A phenylalanine on a beta strand lies in the middle of this site on the DUF4375 domain-containing protein, with more aromatic rings nearby and acidic side chains around them. A minibinder of 91 residues lays two helices across that surface.

The target: MAHVHNIEIIWDELMDAFTSVQSDRVYFLDRHTGEVFFVPSNLEDEEFWRQIETNRDRFLEIPSFDYGMERQLMKGFIGAIEDTGLKELLGGSITGMKPYGKISDILSFFPEERDRLVEMKDEFLASRVKTWLTANNLFAETEAMRILRI

The starting binder: LSEFMRNYFRILEMIERFRGGGVSEDFLEILEIRLRAMLIRLAGDPEDFYESFRSYSAEYAGLSDEELDRIRIEVYRFLREVLERVERARQ

Backbone model:
Amino acid sequence: MAHVHNIEIIWDELMDAFTSVQSDRVYFLDRHTGEVFFVPSNLEDEEFWRQIETNRDRFLEIPSFDYGMERQLMKGFIGAIEDTGLKELLGGSITGMKPYGKISDILSFFPEERDRLVEMKDEFLASRVKTWLTANNLFAETEAMRILRI
Amino acid sequence: LSEFMRNYFRILEMIERFRGGGVSEDFLEILEIRLRAMLIRLAGDPEDFYESFRSYSAEYAGLSDEELDRIRIEVYRFLREVLERVERARQ
Repeated sequence: MAHVHNIEIIWDELMDAFTSVQSDRVYFLDRHTGEVFFVPSNLEDEEFWRQIETNRDRFLEIPSFDYGMERQLMKGFIGAIEDTGLKELLGGSITGMKPYGKISDILSFFPEERDRLVEMKDEFLASRVKTWLTANNLFAETEAMRILRI
Repeated sequence: LSEFMRNYFRILEMIERFRGGGVSEDFLEILEIRLRAMLIRLAGDPEDFYESFRSYSAEYAGLSDEELDRIRIEVYRFLREVLERVERARQ
């Protein structure tokens, strides 16, 4: 039995939570108000965690940043690059061997590839959010999901 | 409007409803949770507070960290007092 709940989600806050690289935070969506909030991941407040657990149907935990999936995305991005020199430069940055600088600095000279990476990251984000919304019965098919595909 | 300020104003709205009376036990539990989350952030992340308040108004944008920290402490004490009242109302 699916529970579909239409709420007025504050999308900027939800997207910020999904794209946050800060592993020291736990983000929640309050499905009643559509608002996002967070606490430290190392919080030692047993009463707070008990209250969250008893209200799991209202306070939905937003998935933490997945560094493994980010690395797979970057590996796929670099693998599709035709420019052998650029591929070698970026490959070194991914492996932690950085003779040539940060990825963002390198890509500033390659705007088409920078744009392609942005598009890949946007598609990855949309997929993560859609999967999460579906898993929590928030939306089956919604206008908000179509917007996320930009 | 920053995420912090939006959450803070939501809590103030809930506090006003609490003071008006006649709220359900479910409302009190949710208010308690939101208050605890905000108190935790106020205590543990002063820089987020400074940035949020500075971005909210020109009056706060000109304040030093020390001046904003005094406001942070006053906000913390206020919300802590409300939490104690909510806890008493819930037993």

The binder's first helix meets the target's Glu13, Glu35 and Val36, while its second covers that central Phe37, along with Gln51 and Phe59. Every structure and binding change here is computed, with none measured in an experiment. Each mutant carries swaps in the binder and is compared with the working design, the best version so far.

What happens when arginine 36 goes to methionine and alanine 37 to leucine, both in the second helix? Predicted binding is far weaker. Arg36 had hydrogen-bonded to the target's Gln51, and Ala37 had rested against its Phe37. The mutant has no reliable bound arrangement, and this pairing cannot separate the swaps' effects.

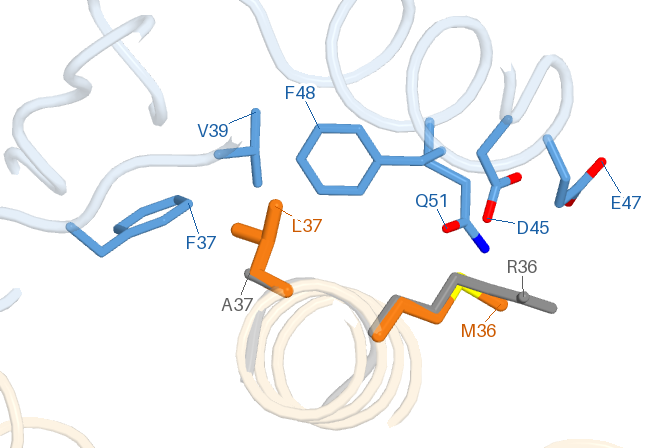
Arginine 36 to methionine and alanine 37 to leucine, overlaid on the earlier pose near target Phe37 and Gln51, with old side chains gray, new ones orange and target residues blue. Only one of the repeated predictions is pictured each time, with dashes for its possible hydrogen bonds; the text goes by what most predictions agree on, which may be fewer bonds.

How does arginine 6 to tyrosine fare in the first helix? Computed binding drops sharply. Arg6 lies against the target's Ile10 and forms a salt bridge with Glu13. Uncharged tyrosine cannot make that bridge, which may be why no convincing complex emerges.

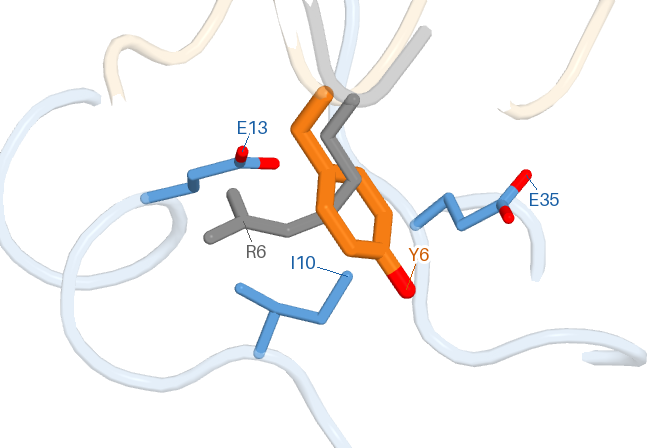
Arginine 6 to tyrosine, beside target Ile10, Glu13 and Glu35.

What about arginine 10 to serine in the first helix, with glutamate 32 to serine in the second? Predicted binding is much stronger, and this becomes the working design. Ser10 hydrogen-bonds to the target's Glu35 in place of a salt bridge. Ser32 keeps the hydrogen bond to target Gln51 without holding a negative charge near Glu47. Less repulsion is a plausible explanation, though neither swap is tested alone.

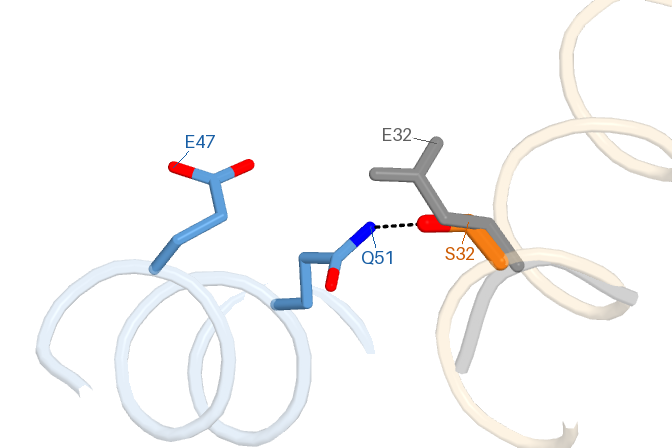
Glutamate 32 to serine, with target Glu47 and Gln51.

What does arginine 36 to alanine do? Computed binding goes down a long way. In the working design, Arg36 stretches along the target's Glu47 and Phe48 and hydrogen-bonds to Gln51. Those contacts vanish with alanine, and the binder sits differently, bringing Ala36 against target Leu89.

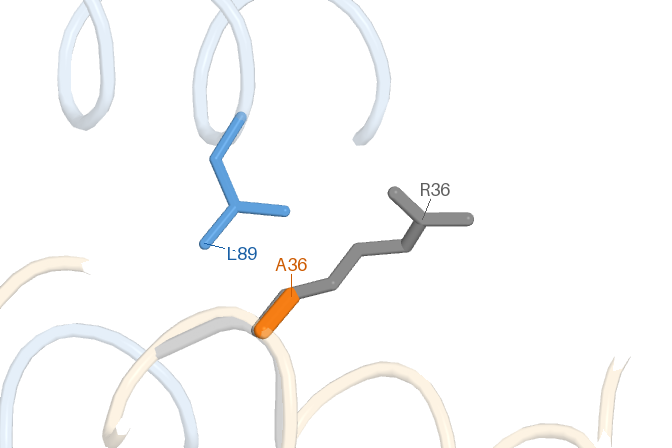
Arginine 36 to alanine near target Leu89, with the old binder overlaid on the new pose.

And a charge reversal in the first helix, glutamate 3 to arginine? Predicted binding is weaker. Glu3 simply leans on the target's Glu13, whereas Arg3 also hydrogen-bonds to that residue's backbone, touches Val36 and forms a salt bridge with Asp16. These look favorable and leave the decline unexplained.

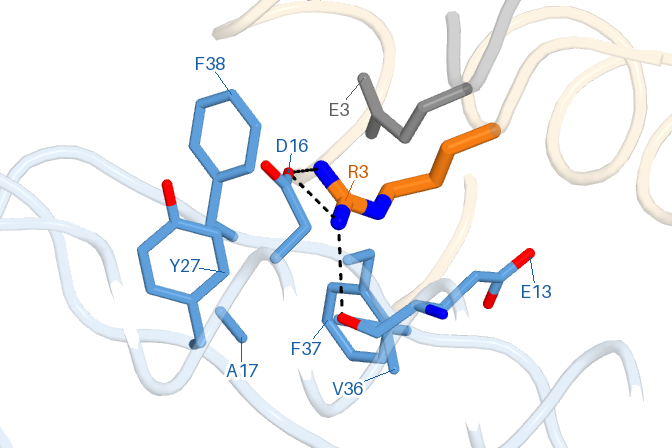
Glutamate 3 to arginine, among target Glu13, Asp16 and Val36.

What comes of asparagine 7 to glutamate together with aspartate 45 to tyrosine? The result is a large fall in computed binding. In the first helix, Glu7 touches target Phe37 but loses Asn7's hydrogen bond to the Val36 backbone. In a loop, Tyr45 covers target Arg25, Phe38 and Pro40, where Asp45 had only grazed Arg25. Glutamate cannot donate a hydrogen bond as asparagine does, but either swap could be responsible.

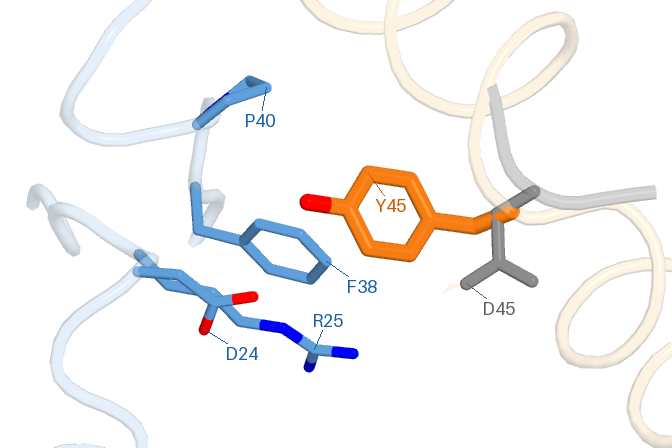
Aspartate 45 to tyrosine, near target Arg25, Phe38 and Pro40.

How does the second helix take isoleucine 30 to valine plus serine 32 to glutamate? Predicted binding weakens greatly. Val30 still meets the target's Arg58 and Phe59, while Glu32 puts a negative charge back beside Glu47. That fits the repulsion idea, although the smaller valine may contribute too.

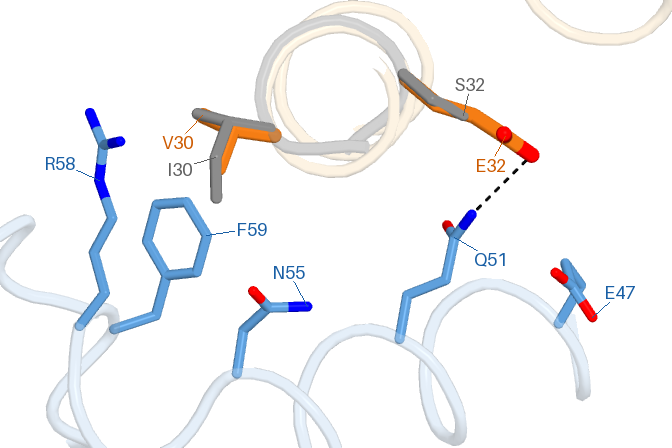
Isoleucine 30 to valine and serine 32 to glutamate, with target Glu47, Gln51, Arg58 and Phe59.

What if isoleucine 33 changes to glutamine? Computed binding falls steeply. From the second helix, Ile33 nestles among the target's Gln51, Asn55 and Phe59. The mutant cannot be placed with confidence, suggesting that a polar amide suits this partly oily hollow poorly.

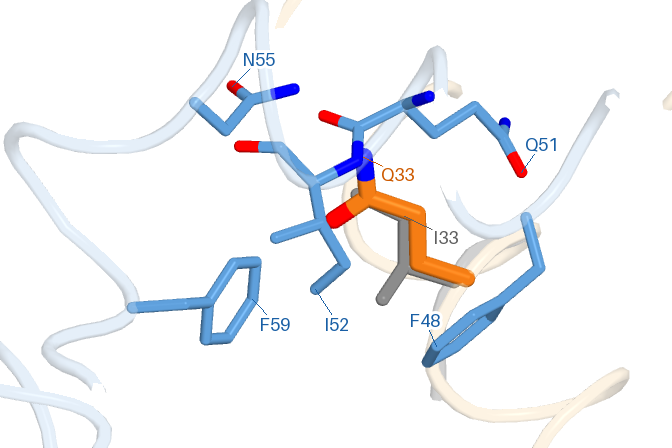
Isoleucine 33 to glutamine, overlaid on the earlier pose by target Gln51, Asn55 and Phe59.

How about alanine 37 to leucine on its own? Predicted binding is much weaker. Alanine's methyl group sits directly against the target's Phe37, and with leucine no dependable fit appears. There is probably too little room for a larger side chain.

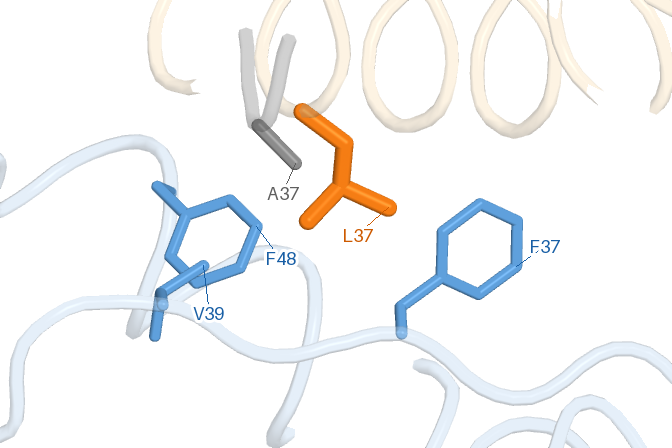
Alanine 37 to leucine, facing target Phe37, Val39 and Phe48.

Does trimming one carbon, isoleucine 33 to valine, make a difference? Computed binding goes down by a wide margin. Val33 keeps the target's Gln51 and Phe59, loses Asn55 and picks up Phe37 and Phe48. Since valine is also hydrophobic, isoleucine's exact length and shape seem to matter.

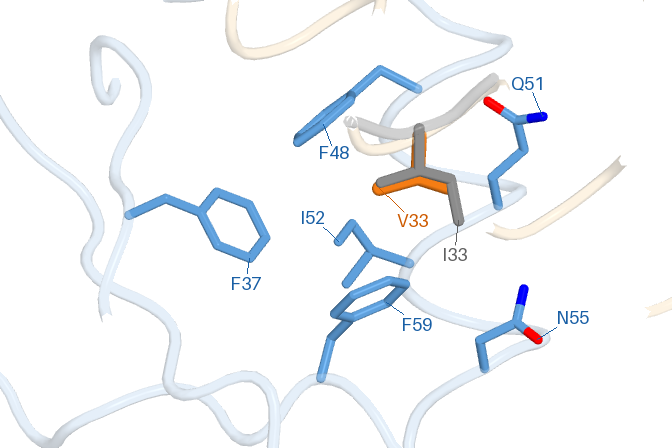
Isoleucine 33 to valine, amid target Phe37, Phe48, Gln51, Asn55 and Phe59.

What follows from glutamate 3 to valine with alanine 37 to arginine? This mutant's predicted binding is far weaker. The old residues touched the target's Glu13 and Phe37 respectively, and the new complex is too uncertain to read. Crowding at binder position 37 would fit the leucine result, but the valine's share is unknown.

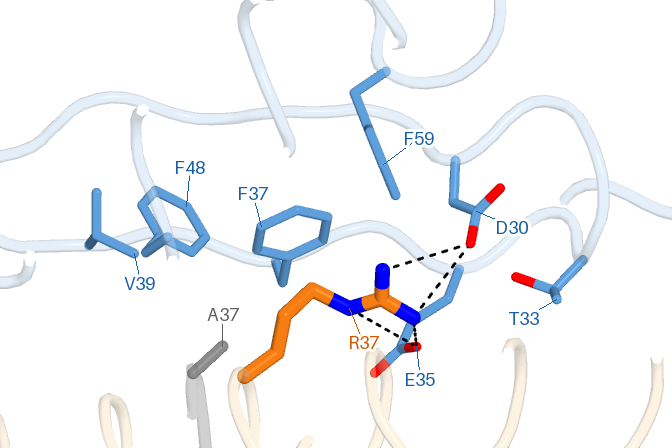
Alanine 37 to arginine, near target Glu35, Phe37 and Phe59.

Where does arginine 36 to glycine lead? To a large loss in computed binding. Glycine has no side chain to replace arginine's contacts with target Glu47, Phe48 and Gln51, and it may also loosen the helix. The binder finds no well-defined position.

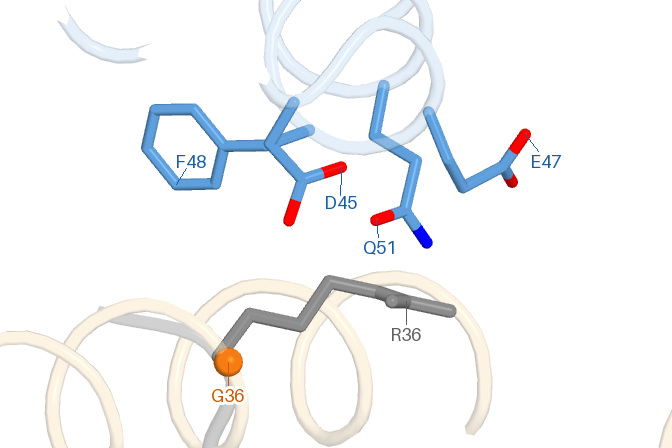
Arginine 36 to glycine, overlaid on the earlier pose beside target Glu47, Phe48 and Gln51.

What is the effect of asparagine 7 to alanine alongside serine 32 to lysine? Predicted binding becomes much weaker. Asn7 had hydrogen-bonded to the target's Val36 backbone and Ser32 to its Gln51. Lysine might seem a good neighbor for target Glu47, but without a trustworthy structure or separate swaps, neither change can be judged alone.

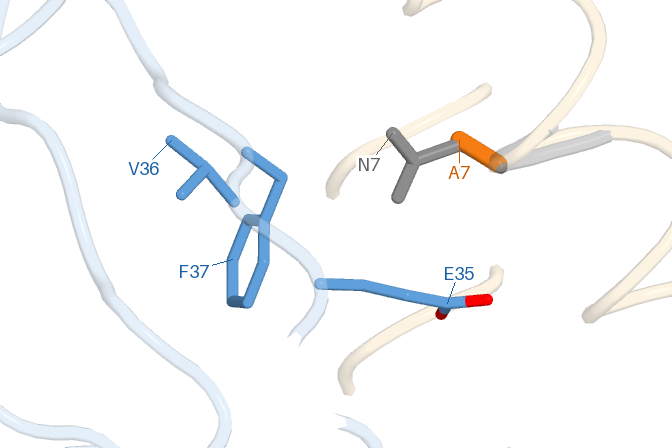
Asparagine 7 to alanine, overlaid on the earlier pose along target Glu35, Val36 and Phe37.

And isoleucine 33 to valine combined with alanine 37 to glutamate? Computed binding plunges. The original pair pressed against the target's Phe59 and Phe37, and the mutant yields no credible placement. Valine is already costly by itself, so any extra penalty for putting a charge against the ring remains an inference.

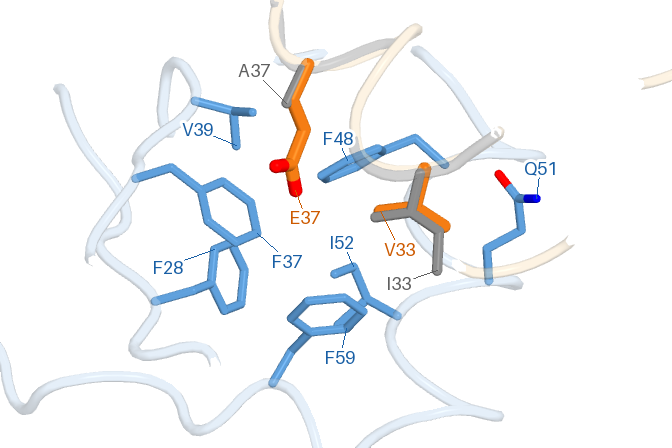
Isoleucine 33 to valine and alanine 37 to glutamate, overlaid on the earlier pose near target Phe37, Phe48 and Phe59.

What does glutamate 3 to asparagine bring? Computed binding goes up, and the swap joins the working design. Asn3 stays against the target's Glu13 and adds hydrogen bonds to it and to the Val36 backbone, although the binder's Arg36 slips off target Glu47. A short, neutral amide may suit this acidic spot better than either glutamate or a long arginine.

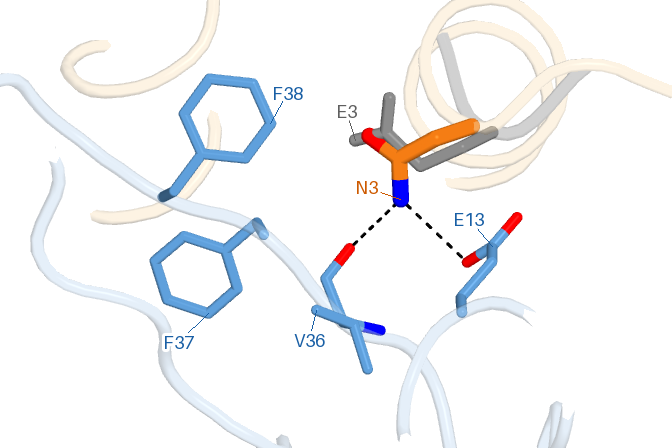
Glutamate 3 to asparagine, with target Glu13 and Val36.

How does leucine 1 to glutamate play out at the tip of the chain? Predicted binding is about the same, so the swap is not kept. Leu1 only brushes the target's Glu13, and Glu1 makes no lasting contact, so this position probably contributes little.

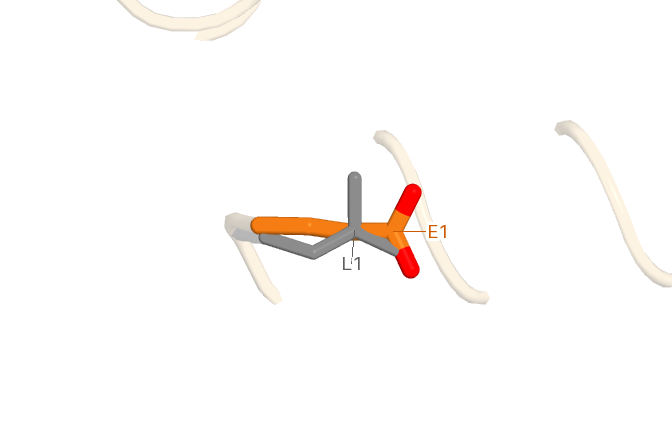
Leucine 1 to glutamate, with no target residue near enough to draw.

What about isoleucine 40 to methionine in the second helix? Computed binding holds roughly level, and Ile40 stays. Both side chains lie against the target's Pro40 and Leu43. Changes elsewhere may cancel out: among them, the binder's Ile33 gains target Phe37 and Phe48, while Arg36 loses its hydrogen bond to target Gln51 and Asp45 its salt bridge to target Arg25.

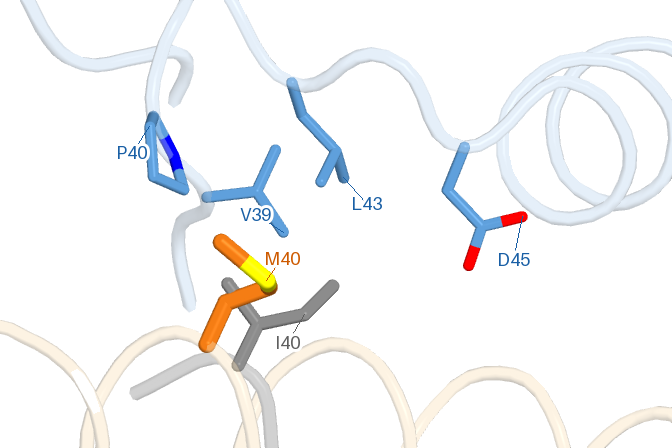
Isoleucine 40 to methionine, next to target Pro40 and Leu43.

The best design overall carries glutamate 3 to asparagine, arginine 10 to serine and glutamate 32 to serine. Its predicted binding is far stronger than the starting binder's, and its interface is modelled with confidence.

Its sequence: LSNFMRNYFSILEMIERFRGGGVSEDFLEILSIRLRAMLIRLAGDPEDFYESFRSYSAEYAGLSDEELDRIRIEVYRFLREVLERVERARQ

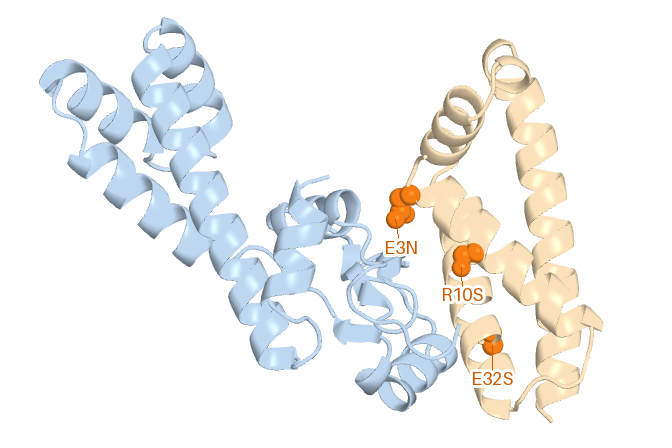
The whole final complex, with the target pale blue, the binder pale orange and side chains that differ from the start as orange spheres.

For this target, the predictions favor a closely fitted second helix: isoleucine at binder position 33 against target Phe59, a small alanine at 37 against Phe37, and arginine at 36 reaching Phe48 and Gln51. Binder position 40 accepts either hydrophobic residue tried. The binder's Arg34, paired with target Asp30 and Glu35, and its Arg41, on Phe38, also line the interface but are never varied.

Around that core, the predictions prefer polar partners: asparagine at binder position 3 and arginine at 6 for the target's Glu13. Asparagine at 7 and serines at 10 and 32 are supported too, though only by paired swaps. The things to avoid are bulk at binder position 37, a shorter or polar residue at 33, cutting back Arg36 and, probably, a negative charge at 32 beside the target's Glu47.